The target is a YlbF family regulator from Bacillota: MESFEVKVEKQLQVIYRKLEQTGLKERIQLAKEELNKDDVAFSLINQYNQLSQNPYDKAFQKVRLELFANPTFARYQTLLNEESALILEINHRLSKLTKKGNCHENH

The starting nanobody, numbered sequentially along its chain, was: QVQLQESGGGLVQPGGSLRLSCAASGSLDDVFAMGWYRQPPGKQREWVATINQSGIKNYADSVKGRFAISRDNAKNTVYLQMNDLKPEDTAVYYCNAGFIFNQSWGQGTQVTVSS

Every structure and outcome here is a model's prediction, not an experimental measurement.

The first mutant, I100A in CDR3, was predicted to make little difference to the stability of the complex. Neither it nor its parent could be placed reliably on the target, leaving no contacts to compare, and the starting design remained the running best.

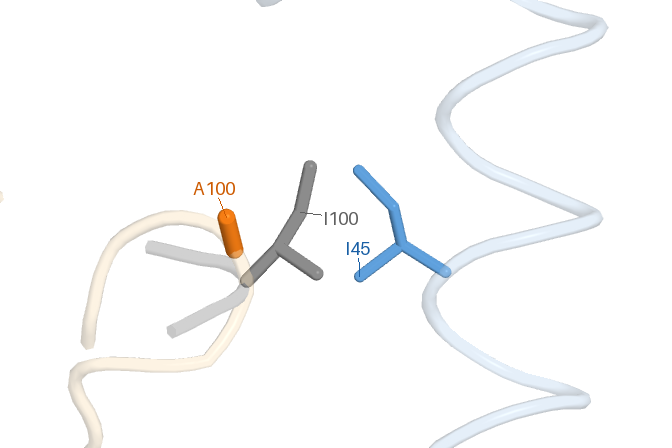
I100A near target I45, with the old binder superposed on the new pose; the old side chain is gray, the new one orange and the target blue. Dashes in these pictures mark polar contacts in a single prediction; a bond that most other predictions lack is treated as absent in the text.

V31I/N58L was predicted to stabilize the complex greatly and became the running best. A defined pose emerged, with L58 in CDR2 lying against target F42, S43 and N46, while I31 in CDR1 made no consistent contact. Leucine plausibly suited the aromatic ring of F42 better than polar asparagine, although the substitutions were not tested separately.

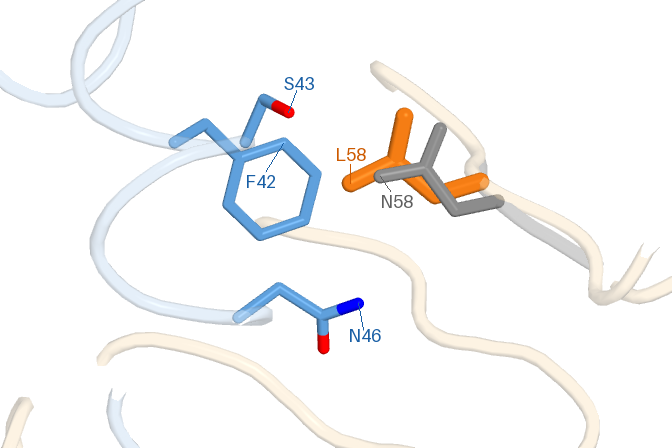
N58L with target F42, S43 and N46.

I51Q/L58I, both in CDR2, was predicted to destabilize the complex and was dropped. Position 51 only grazed target F42 with either side chain. I58 kept target F42 and N46 but lost S43, perhaps because isoleucine branches closer to the backbone. Farther away, binder I100 lost its backbone hydrogen bond to target N49, and binder F101 left target L67.

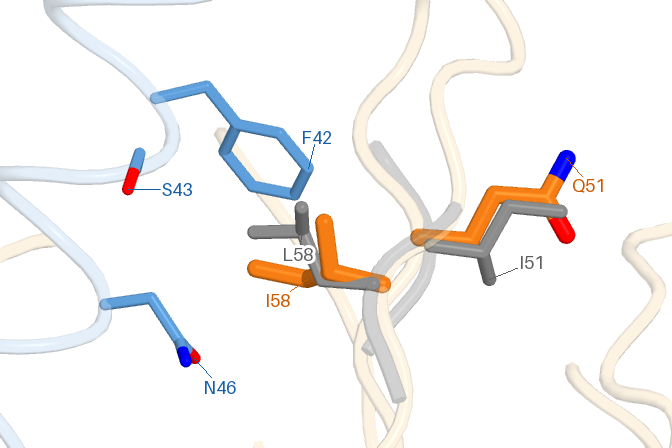
L58I and I51Q with target F42, S43 and N46.

With F32L/N52F/I56F, the prediction was a large destabilization, and no reliable pose remained. In the running best, F32 in CDR1 rested on target L35, N36 and I45. In CDR2, N52 hydrogen-bonded to the backbone of target N36, and I56 lay along target K37, D39 and F42. Phenylalanine at 52 could not supply that bond, one possible cause among several.

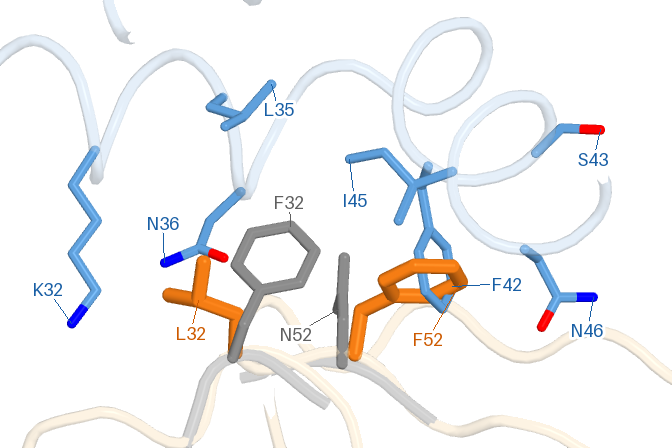
F32L and N52F superposed on the earlier pose, with target K32, L35, N36, F42, S43, I45 and N46.

L58F/I100T was also predicted to destabilize the complex severely, leaving its arrangement uncertain. Binder I100 had sat among target I45, F73 and Y76, a hydrophobic patch where threonine's hydroxyl might be poorly accommodated. The bulkier ring at 58 could equally have been responsible.

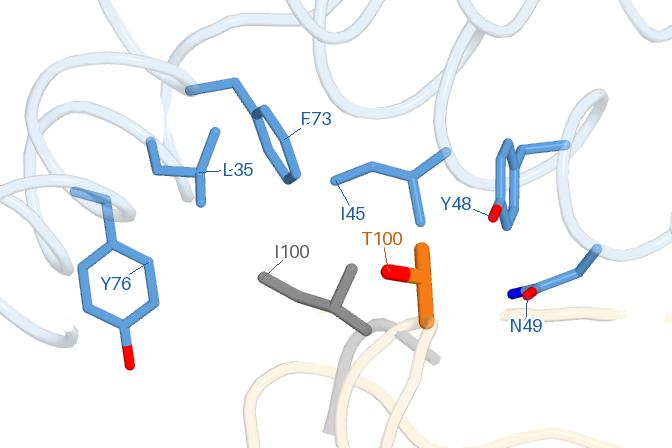
I100T with target L35, I45, Y48, N49, F73 and Y76.

A large destabilization was predicted for N52E/K57H/F101L, which had no dependable pose. K57 in CDR2 had been peripheral, whereas F101 in CDR3 had nestled against target Y48, L67 and F73. Leucine offered that cluster less surface, and glutamate at 52 could not donate a hydrogen bond to the target N36 backbone. Either change may have mattered.

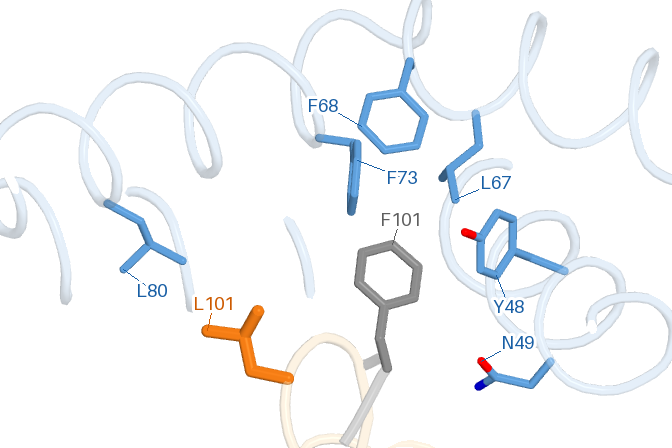
F101L superposed on the earlier pose, with target Y48, N49, L67, F68, F73 and L80.

L58R/F99L was predicted to destabilize the complex strongly. R58 formed a salt bridge with target D39 and still touched F42, but gave up S43 and N46. In CDR3, L99 kept target Y76 while losing K32, and binder F32 slipped off target I45. The new charge pair apparently did not compensate for the lost packing.

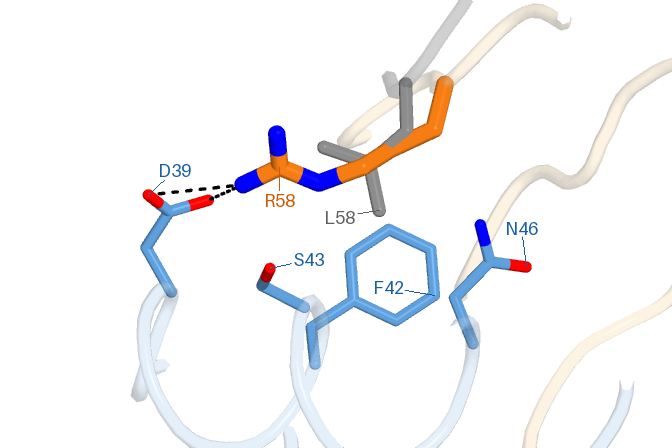
L58R with target D39, F42, S43 and N46.

For L58F/I100V, the model again predicted a much less stable complex. F58 covered target F42 and S43 but not N46. V100 touched target I45 and Y48, losing F73, Y76 and the backbone bond to N49. Both mutants carrying F58 had fared badly, suggesting that a ring fitted poorly there, though each also altered position 100.

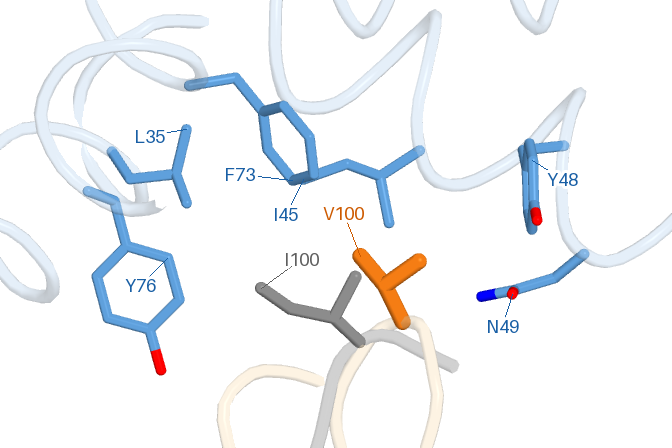
I100V with target L35, I45, Y48, N49, F73 and Y76.

T50N/I56W/F99Y was predicted to destabilize the complex, so V31I/N58L remained the running best. In CDR2, N50 preserved threonine's contact with target F42 and hydrogen bond to N46, while W56 lost target K37. Y99 left target K32 and Y76 and merely brushed N49. Neighboring I100 and F101 also lost contacts, suggesting that CDR3 had become less well seated.

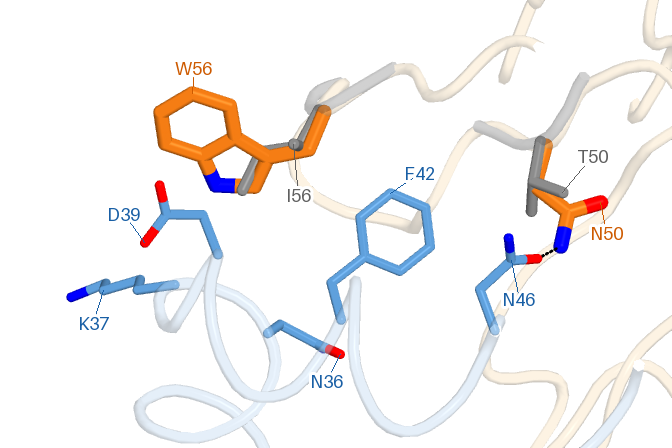
I56W and T50N with target N36, K37, D39, F42 and N46.

G98Q, in CDR3, left the predicted stability essentially unchanged and was not kept. Where glycine had made no lasting contact, glutamine hydrogen-bonded to target N46 and N49. However, binder F99 lost target Y76 and binder F101 lost target L67, so polar gains may have been offset by hydrophobic losses.

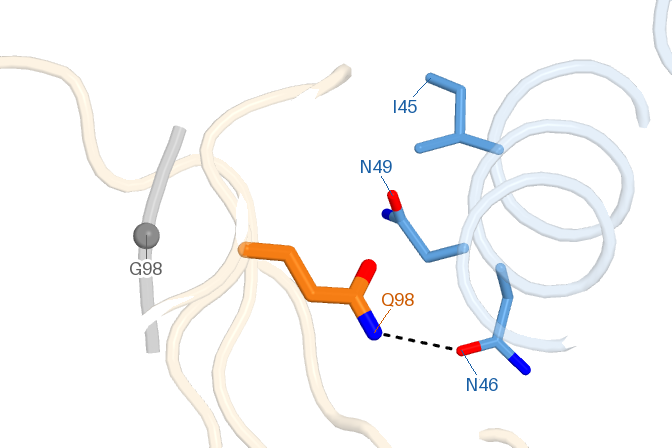
G98Q with target I45, N46 and N49.

I56R was predicted to stabilize the complex and became the running best. Arginine retained isoleucine's contacts with target K37, D39 and F42, adding a salt bridge to D39 and a hydrogen bond to the K37 backbone. Its long aliphatic stem probably preserved the packing while its charged tip satisfied the polar groups. Unlike R58, it reached D39 with L58 still in place.

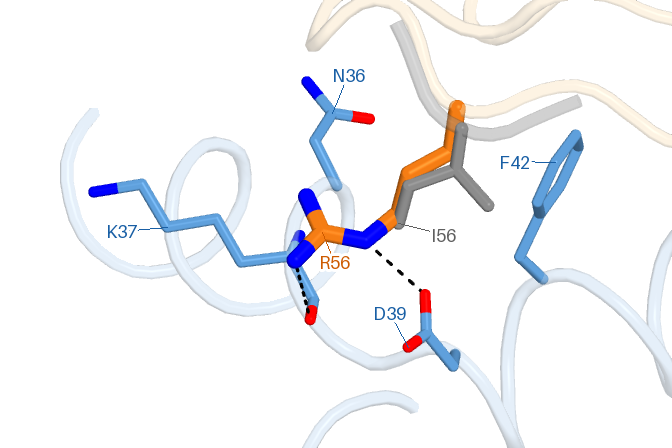
I56R with target N36, K37, D39 and F42.

R56D/F99Q was predicted to destabilize the complex markedly. D56 put a negative charge beside target D39, replacing the salt bridge with likely repulsion, and binder N52 lost its bond to the target N36 backbone. Q99 made no persistent contact where phenylalanine had engaged target L35, F73 and Y76. Both substitutions plausibly contributed.

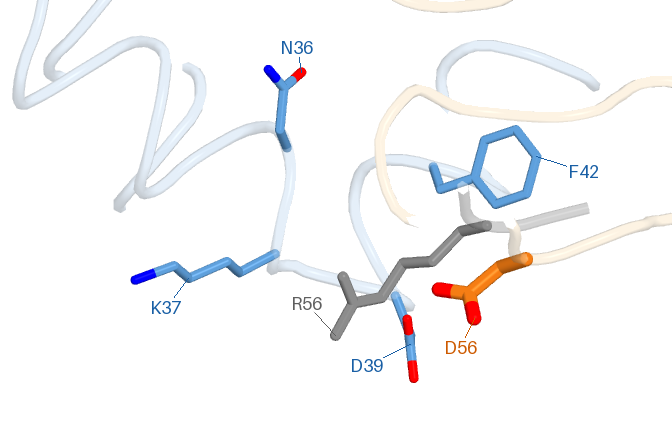
R56D with target N36, K37, D39 and F42.

K57T had no appreciable effect on predicted stability and was set aside. Lysine and threonine alike only skimmed target F42, consistent with a position that contributed little despite lying between R56 and L58.

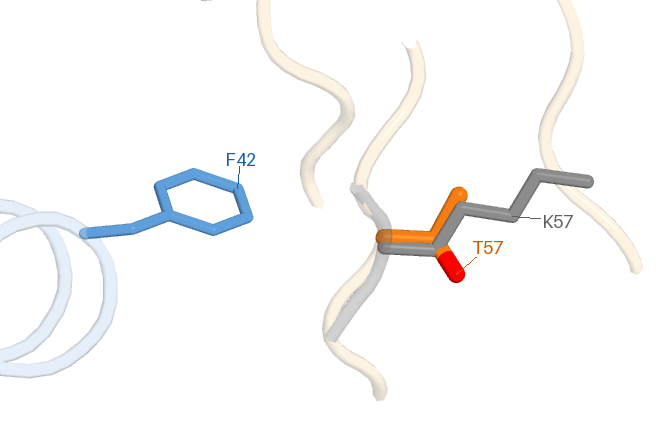
K57T with target F42.

I100A/N102S was likewise predicted to be roughly neutral for the complex and was not adopted. A100 gave up target I45 and F73 but kept Y48, and the backbones of binder residues 98 and 100 gained hydrogen bonds to target N49. Binder F99 shifted from target L35 and Y76 toward I45, while position 102 stayed uninvolved. A large side chain at 100 thus seemed dispensable.

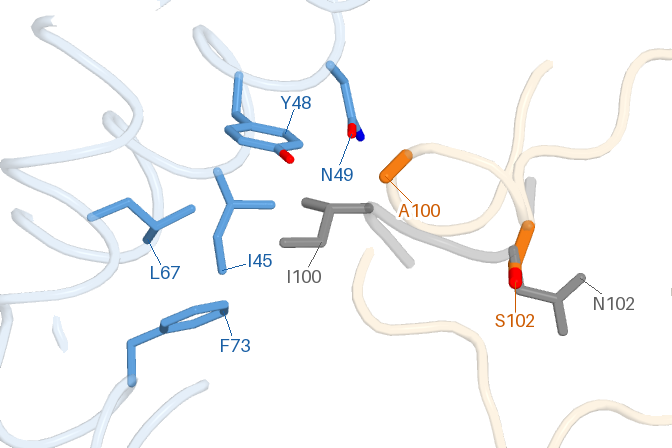
I100A and N102S with target I45, Y48, N49, L67 and F73.

F32L/S54A/I100A was predicted to stabilize the complex and took over as the running best. L32 kept target L35 and I45, exchanging N36 and F42 for Y76. A54 in CDR2 still touched target N36, though without serine's hydrogen bond. The binder backbone at 98 and 100 again bonded to target N49, and framework Y37 gained contact with target Q50. The smaller side chains may have let the loops settle more closely, but none could be credited alone. Leucine at 32 was evidently tolerable here, which cast suspicion on its partners in F32L/N52F/I56F.

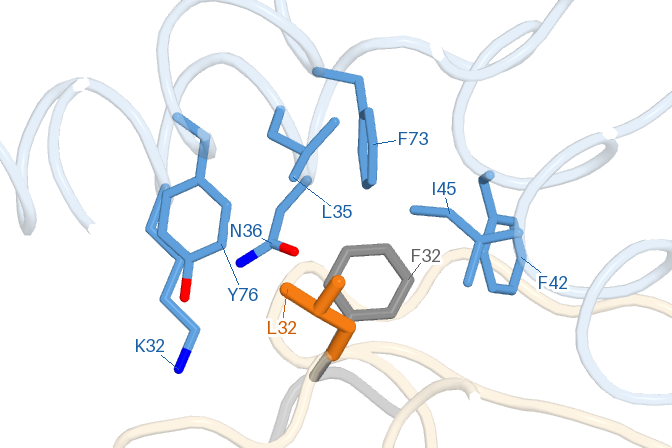
F32L with target K32, L35, N36, F42, I45, F73 and Y76.

N52Y/R56Y/F99E was predicted to destabilize the complex drastically and yielded no trustworthy pose. The tyrosines replaced the binder's links to the target N36 backbone and D39. Glutamate put a charge where F99 had been surrounded by target I45, Y48, L67 and F73, probably an unfavorable environment for it.

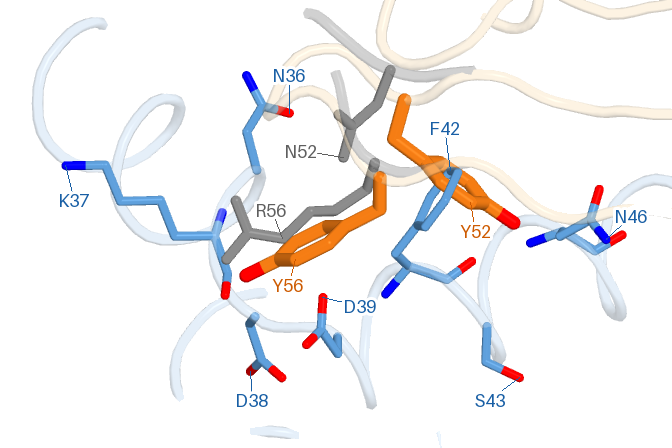
R56Y and N52Y superposed on the earlier pose, with target N36, K37, D38, D39, F42, S43 and N46.

The best design overall carried V31I/F32L/S54A/I56R/N58L/I100A and was predicted, with a confident interface, to form a far more stable complex than the starting nanobody. Its sequence was: QVQLQESGGGLVQPGGSLRLSCAASGSLDDILAMGWYRQPPGKQREWVATINQAGRKLYADSVKGRFAISRDNAKNTVYLQMNDLKPEDTAVYYCNAGFAFNQSWGQGTQVTVSS

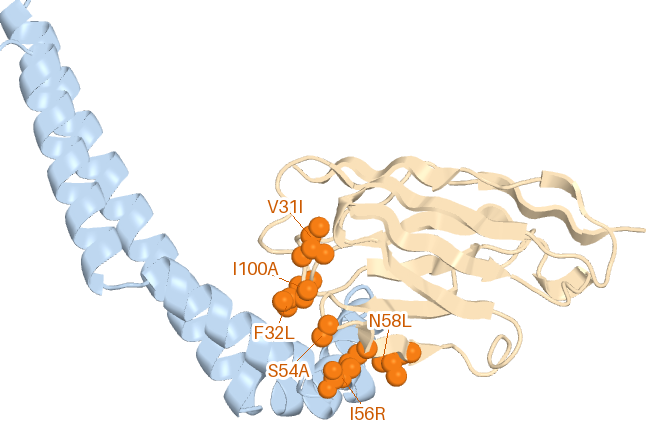
The final complex, with the target pale blue, the binder pale orange and side chains that differ from the start as orange spheres.

Taken together, the predictions favored a binder that covered two hydrophobic areas on the target's helices and satisfied the polar groups around them. At target F42, they favored leucine at binder position 58, a small hydrogen-bonding residue at 52 for the N36 backbone, and arginine at 56 for D39, the one gain traced to a single substitution. Binder T50 and framework W47 supplied hydrogen bonds to target N46. At the second area, they favored phenylalanine at binder 99 against target I45, Y48, L67 and F73, with leucine at 32 covering target L35, I45 and Y76. Alanine sufficed at binder 100, where the backbone bonded to target N49, and positions 57 and 102 appeared to matter little.

The predictions disfavored mutants with an acidic residue beside target D39, aromatic rings at binder 52, 56 or 58, or any tested replacement of N52 or F99, although all of these came in combinations. Added hydrogen bonds or salt bridges were not enough in themselves, and appeared to help most when hydrophobic packing was maintained.